# Paired edits in a nanobody designed against ribosomal protein uL18

The target was the bacterial large ribosomal subunit protein uL18.

Target sequence: MKRLIAQAKRRQKRKLRIRSVVKGTAEQPRLSVFKSNKHFSAQAIDDLKGVTLASISDLEKELKITSTNVEGVKALGKELGKRLKEKNIMNVVFDRNGFVYHGVIKSFADAVREAGIKF

Starting nanobody, numbered sequentially along the chain: QVQLVESGGGLVQPGGSLRLSCAASGFTLSNYDVAWFRQAPGKEREGVSWLWGINDGTTYVDSVKDRFTISRHNANNTVYLQMNMLKPEDTAIYYCAARRIRPPPGENGGYQYWGQGTQVTVSS

In silico complex, binder last:
Amino acid sequence: MKRLIAQAKRRQKRKLRIRSVVKGTAEQPRLSVFKSNKHFSAQAIDDLKGVTLASISDLEKELKITSTNVEGVKALGKELGKRLKEKNIMNVVFDRNGFVYHGVIKSFADAVREAGIKF
Amino acid sequence: QVQLVESGGGLVQPGGSLRLSCAASGFTLSNYDVAWFRQAPGKEREGVSWLWGINDGTTYVDSVKDRFTISRHNANNTVYLQMNMLKPEDTAIYYCAARRIRPPPGENGGYQYWGQGTQVTVSS
């Protein structure tokens, strides 16, 4: 009984560790997202150097994002994809940052992919 | 008010071990990614190990994999770096750094809190 419970616990722990965050590099940055009810942002991070290589936020006035719904985050994803390509970044590792991969998170990610970024 | 303090550096022979500590005050590390960076003489500072705040997952660069272990001890709000089988190439100033896993919009997502650094010297 105890041994079987310990085995199951170890198996569950391994699954969680397999899904841990992969560090970003300059060649393949970590694309980390943030959302709240009113705001959405994302950063492409080089964890090796501890710097952000590119970012996007609905707070950028020139983007004229009025709502962070599906349509708003698609616009953010398209623009971030453009910024990444301008820096010759074609690959990222996606970090949903604990958010469920659904709704606005998924829509943002799809828009970044549609802009030509592989992940 | 908000502070990271490293300790545990020193002089050690090749093959030896050290344990670095990174103690936080003024905030709780549980909502942060914590990383160890090092800066060798004449080189840029670069990350060597990460403890990801979302799930306590760990990541290492290849050069320290299987020799270094990063861990969190929530009771004392401290992150450790156990360094085994030390080599002269590990000689550097070691910094601990922390960033929020979910920074508010408009906040720079780089590492916002850095310790003062602790010297590790590996020499015969």

All structures and outcomes below were computed, and none has been checked by experiment.

## 1. S30D and P104G

The first mutant, with S30D in the binder's CDR1 and P104G in CDR3, ranked far worse than the starting design, the initial parent sequence. Ser30 had made no steady contact, and Pro104 had only grazed target Phe34. No reliable pose emerged. Glycine may have loosened CDR3, but those sparse contacts do not explain the result.

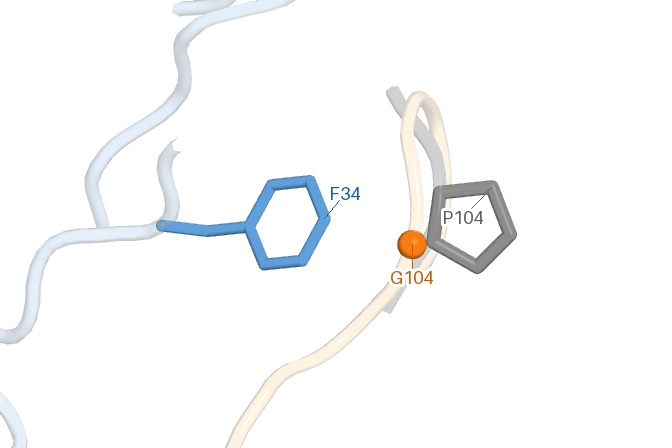
P104G beside target Phe34, with the old side chain in gray, the new one in orange and target residues in blue. Only one of the repeated predictions is pictured each time, with dashes for its possible hydrogen bonds; a bond that most other predictions lack is treated as absent in the text.

## 2. W50F and I101L

W50F in CDR2 with I101L in CDR3 was predicted to be strongly deleterious. Binder Trp50 had packed against target Lys23, Asp47 and Leu48, while Ile101 had hydrogen-bonded through its backbone to target Asn97. The mutant could not be placed with confidence. Phenylalanine may cover too little of the tryptophan's patch, although the leucine could also have been responsible.

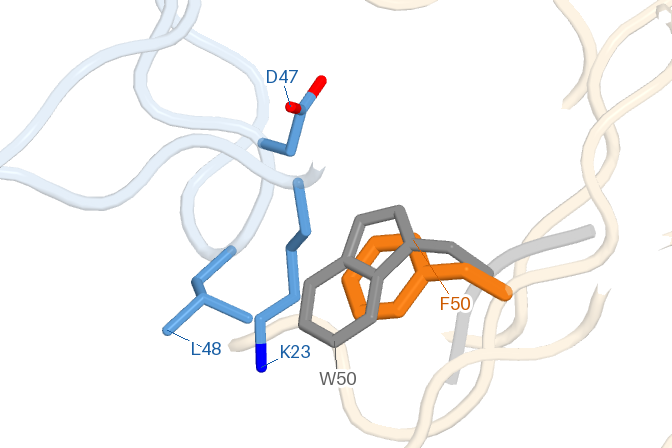
W50F with target Lys23, Asp47 and Leu48.

## 3. P105Y and G109L

The CDR3 edits P105Y and G109L ranked better and were carried forward. Binder Pro105 had packed on target Phe34, His39 and Leu59, whereas tyrosine only brushed Leu59. Leu109 lost the glycine's backbone hydrogen bond to target Gln43 and lay lightly against Gln43 and Thr52.

The benefit probably arose elsewhere. Binder Asp33 and Glu46 formed salt bridges with target Arg30 and Lys49, respectively, and binder Arg99 packed on target Ile45.

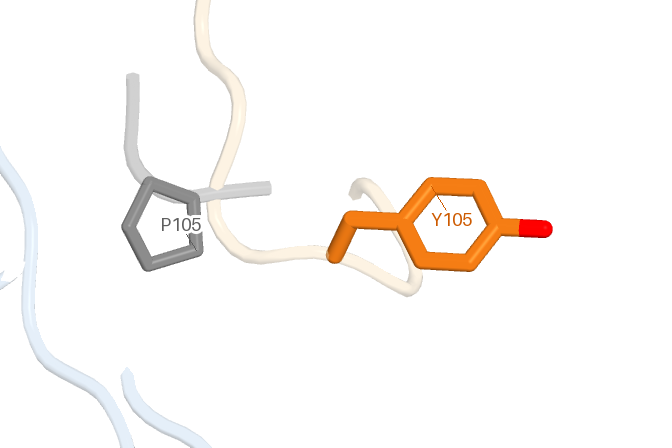
P105Y, with the old binder laid onto the new pose and no target residue near enough to draw.

## 4. P103W and G106P

Introducing P103W and G106P into CDR3 gave a mutant far inferior by the score. Binder Pro103 had rested on target Phe34, and Gly106 had lacked a steady partner. The pose became uncertain, suggesting that this version of the loop did not readily accommodate a bulky ring together with a relocated proline.

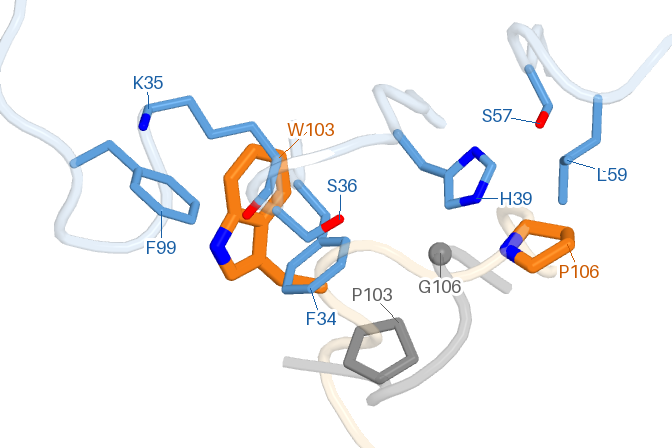
P103W and G106P laid onto the earlier design's pose, near target Phe34, His39, Ser57 and Leu59.

## 5. G57S and P103W

Paired with G57S in CDR2, P103W again ranked far below the parent sequence. Binder Gly57 had made no lasting contact, Pro103 had packed on target Phe34, and the mutant yielded no dependable pose. The shared tryptophan was a plausible cause in this background, but it was never tested alone.

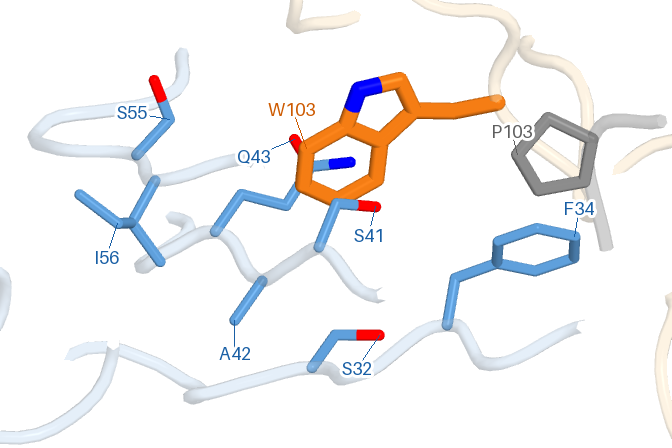
P103W with target Ser32, Phe34, Ser41 and Gln43.

## 6. I54L and Y105S

I54L in CDR2 and Y105S in CDR3 were predicted to destabilize the complex substantially. Leucine retained the isoleucine's packing on target Asn97 and Gly98, and serine, like tyrosine, just reached target Leu59. These unchanged contacts did not explain the decline, although the loss of the salt bridge from binder Glu46 to target Lys49 may have contributed.

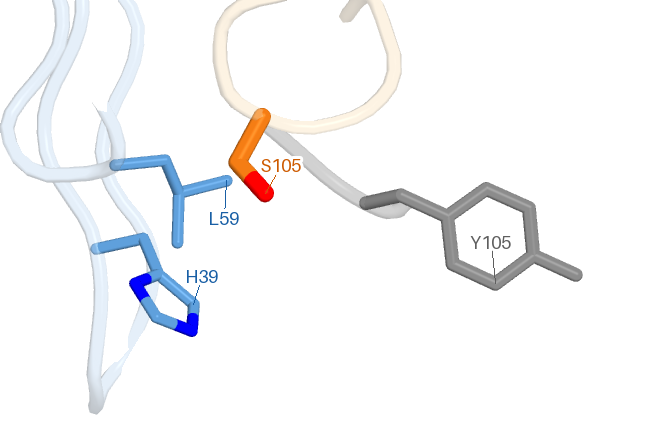
Y105S near target His39 and Leu59, with the old binder laid onto the new pose.

## 7. G110A and Y111K

With G110A and Y111K in CDR3, the mutant was superior by the score and became the parent sequence. Binder Tyr111 had hydrogen-bonded to target Asp47 and packed on Asp47 and Gly50; lysine found no steady partner. Ala110 exchanged the glycine's backbone bond to target Gln43 for light contact with Gln43 and Thr52.

Binder Arg99, previously close to the like-charged target Arg30, now hydrogen-bonded to target Gln43 and Thr52, and binder Gln112 packed on target Gly50. Reduced repulsion and these new contacts plausibly outweighed the losses, which included a bond from binder Thr59 to the backbone of target Val21.

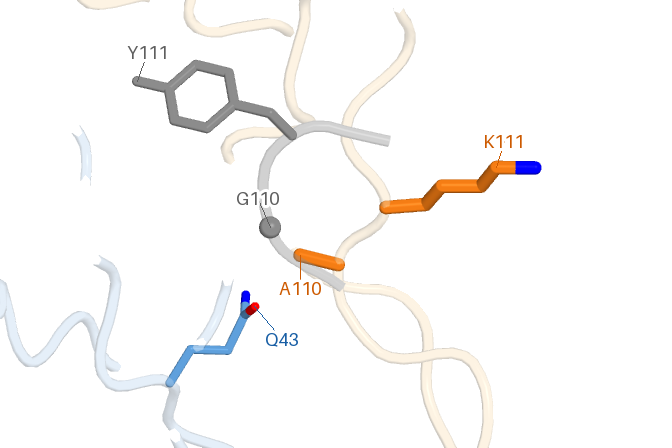
G110A and Y111K with target Gln43, the old binder laid onto the new pose.

## 8. D33Q and D56G

D33Q in CDR1 with D56G in CDR2 was predicted to be neutral and was not kept. Gln33 replaced the aspartate's salt bridge to target Arg30 with a hydrogen bond. Gly56 gave up a salt bridge to target Lys15 and only skimmed target Arg19 and Val21. Binder Ile54 also left target Gly98, but new backbone hydrogen bonds from binder Gly53 and Ile54 to Arg19 may have compensated.

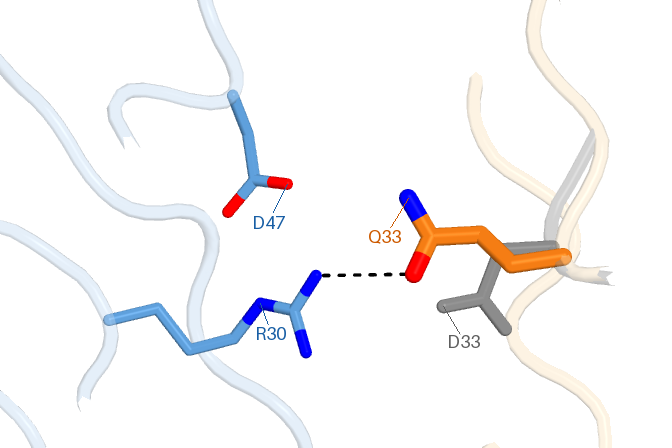
D33Q with target Arg30 and Asp47.

## 9. R102A and G106N

The CDR3 pair R102A and G106N ranked worse than the parent sequence. Alanine still packed on target Phe34, as arginine had, while Asn106 lost the glycine's faint contact with target Leu59. Binder Pro103 came off Phe34, and binder Tyr105 lost packing that it had by then made on target His39. The loop therefore seemed to sit less closely on this aromatic patch.

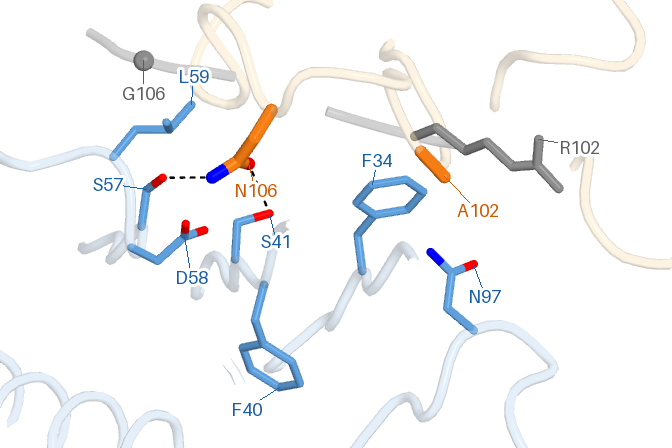
R102A and G106N among target residues including Phe34, Leu59 and Asn97.

## 10. W52L and A110R

A large drop in rank followed W52L in CDR2 and A110R in CDR3. Leucine reached the same target residues as tryptophan (Val21, Lys23, Arg30 and Asp47), and Arg110 packed on target Thr52, which alanine had only grazed.

However, the pose shifted. Binder Thr59 and Arg99 gained bonds to the target backbone, but binder Glu46, Ile54 and Ile101 lost contacts with target Lys49, Gly98 and Asn97, respectively. Either the smaller side chain at 52 or the larger one at 110 could have unsettled the fit.

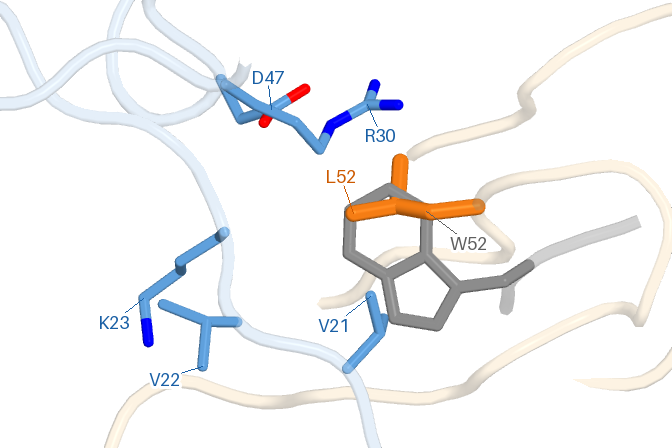
W52L with target Val21, Lys23, Arg30 and Asp47.

## 11. P103W and G106P

Retested on the current parent sequence, the CDR3 edits P103W and G106P were predicted to stabilize the complex, and both were retained. Where binder Pro103 had packed on target Phe34, tryptophan covered Ser32, Val33, Phe34 and Gln43 and hydrogen-bonded to Ser41. Its broad ring and polar NH suited this partly polar strand surface. Pro106 packed on target Leu59, which glycine had hardly reached.

Binder Pro104 also settled on Phe34 and Ala110 gained a backbone bond to Gln43, although Tyr105 left target His39. The same pair had ranked far worse in mutant 4. Only G110A and Y111K separated the two backgrounds, so those edits presumably let the loop accept it.

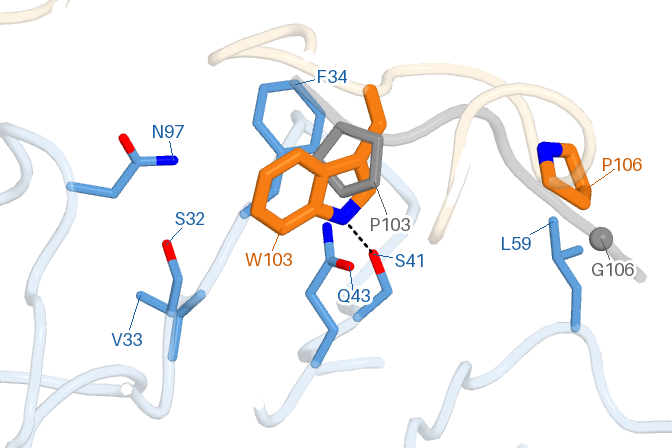
P103W and G106P with target Ser32, Val33, Phe34, Ser41, Gln43 and Leu59.

## 12. D33F and L109G

D33F in CDR1 combined with L109G in CDR3 was markedly inferior by the score. Phenylalanine could not keep the salt bridge to target Arg30 and made only glancing contact with Arg30 and Asn97. Binder Leu109 had come to pack on target Ser41, Gln43 and Ser55, whereas glycine offered just a backbone bond to Gln43.

Binder Trp52, Ile54 and Ala110 also lost packing, though Pro106 reached target Ser57. Both the missing charge and the missing bulk were plausible causes.

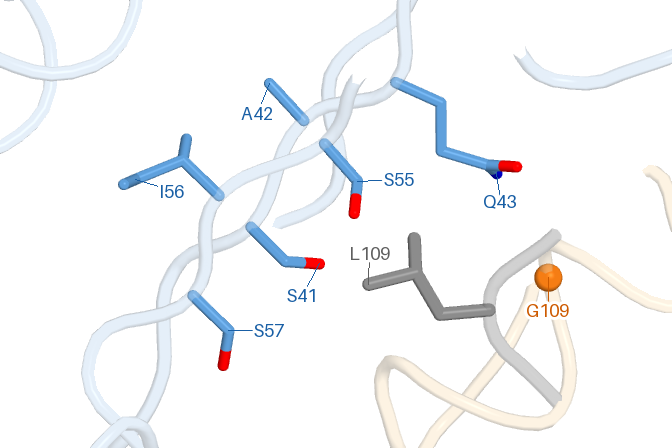
L109G with target Ser41, Gln43 and Ser55.

## 13. R99P and A110G

The mutant carrying R99P and A110G in CDR3 ranked much worse. Binder Arg99 had hydrogen-bonded to target Gln43 and Thr52 and packed on Ile45; proline, which has no hydrogen-bond donor, made no steady contact. Gly110 kept the backbone bond to Gln43 but lost the alanine's packing on Thr52.

Binder Asp56 gained a salt bridge to target Lys15, but Ile101 and Arg102 released target Asn97 and Phe34, respectively. This suggested a disturbance extending along the loop.

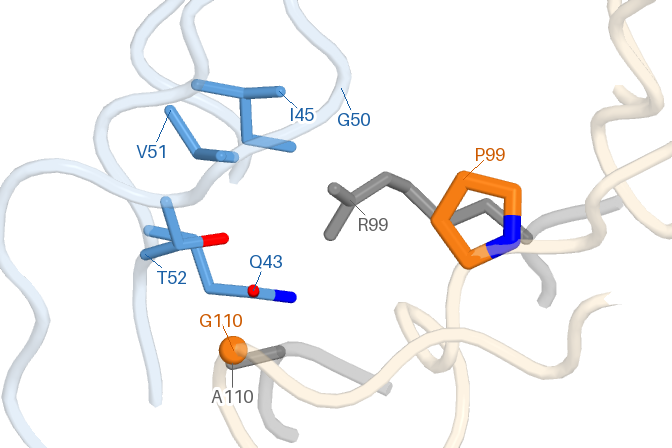
R99P and A110G with target Gln43, Ile45 and Thr52.

## 14. W52I and W103G

W52I in CDR2 and W103G in CDR3 were predicted to be highly deleterious. Ile52 kept the packing on target Val21, Lys23 and Arg30 but no longer reached Asp47. Gly103 made a backbone bond to target Ser41 and lost all of the tryptophan's packing. Binder Glu46 also separated from target Lys49. New contacts from binder Thr59, Arg99 and Arg100 apparently could not replace the two large rings.

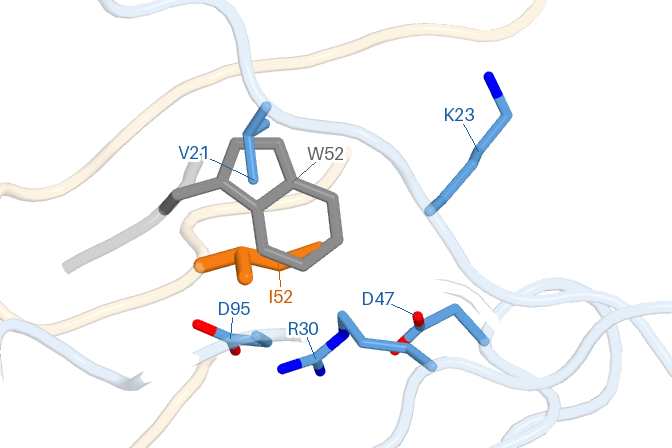
W52I with target Val21, Lys23, Arg30 and Asp47.

## 15. W52L and W103P

Replacing the same tryptophans by W52L and W103P also ranked worse, though less severely. Leu52 held target Val21, Lys23 and Arg30 but lost Asp47, and Pro103 only skirted target Phe34, Ser41 and Gln43. Binder Pro104 left Phe34, and Glu46 again lost target Lys49. Reduced surface coverage was a likely cause, but the two edits could not be separated.

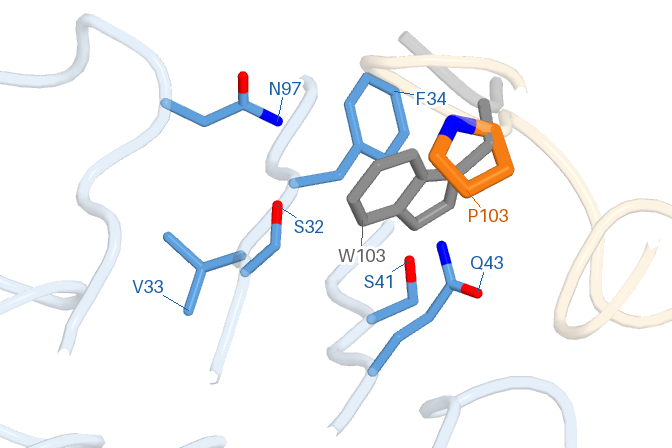
W103P with target Ser32, Val33, Phe34, Ser41 and Gln43.

## 16. P104V and L109I

The CDR3 edits P104V and L109I left the rank essentially unchanged, and the parent sequence was kept. Valine preserved the proline's packing on target Phe34 and added His39. Ile109 packed on target Ser41 and Gln43 but not Ser55, and made a backbone bond to Gln43 as binder Ala110 lost its own. Binder Tyr105 gained packing on target Leu59. Similar nonpolar side chains thus appeared to be tolerated here.

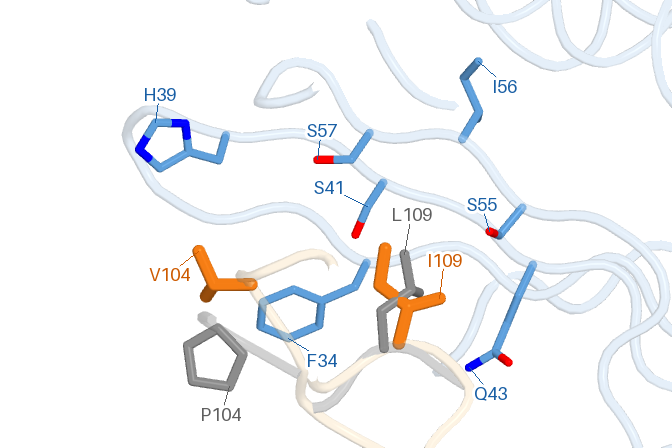
P104V and L109I with target Phe34, His39, Ser41, Gln43 and Ser55.

## The best design and what the predictions favored

Mutant 11 was the best overall, ranking far above the starting design with a confidently modelled interface. It carried P103W, P105Y, G106P, L109 from G109L, G110A and Y111K, all in CDR3.

Final sequence: QVQLVESGGGLVQPGGSLRLSCAASGFTLSNYDVAWFRQAPGKEREGVSWLWGINDGTTYVDSVKDRFTISRHNANNTVYLQMNMLKPEDTAIYYCAARRIRWPYPENLAKQYWGQGTQVTVSS

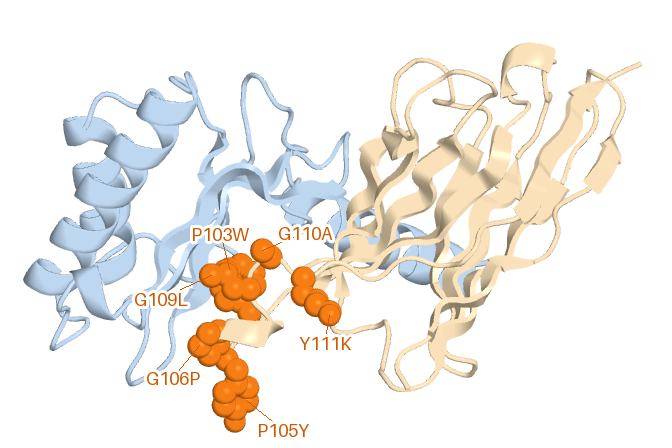
The final complex, with the target in pale blue, the binder in pale orange and side chains that differ from the start as orange spheres.

The predictions favored broad coverage of the target strands around Phe34, Ser41 and Gln43. This came from binder Trp103, supported by Arg102, proline or valine at 104, leucine or isoleucine at 109, and Pro106 against target Leu59. Trp103 was favorable only in the loop carrying Ala110 and Lys111. Binder Arg99 supplied a long hydrogen-bond donor for target Gln43 and Thr52, with a small alanine at 110 packing alongside.

Elsewhere, the preferred designs kept tryptophans at binder positions 50 and 52 over target Lys23 and Asp47, and Ile54 and the Ile101 backbone against target Asn97. Binder framework residues Phe37, Glu44, Glu46 and Gly47 held the target loop from Leu48 to Gly50, with both glutamates pairing with Lys49. Target Arg30 was met by an acidic or polar residue at binder position 33.

Because all edits came in pairs, individual preferences remain inferences. The predictions argued against shrinking the interface tryptophans, stripping the side chain from binder position 109, placing proline at 99 or phenylalanine at 33, and disturbing the salt bridge between binder Glu46 and target Lys49.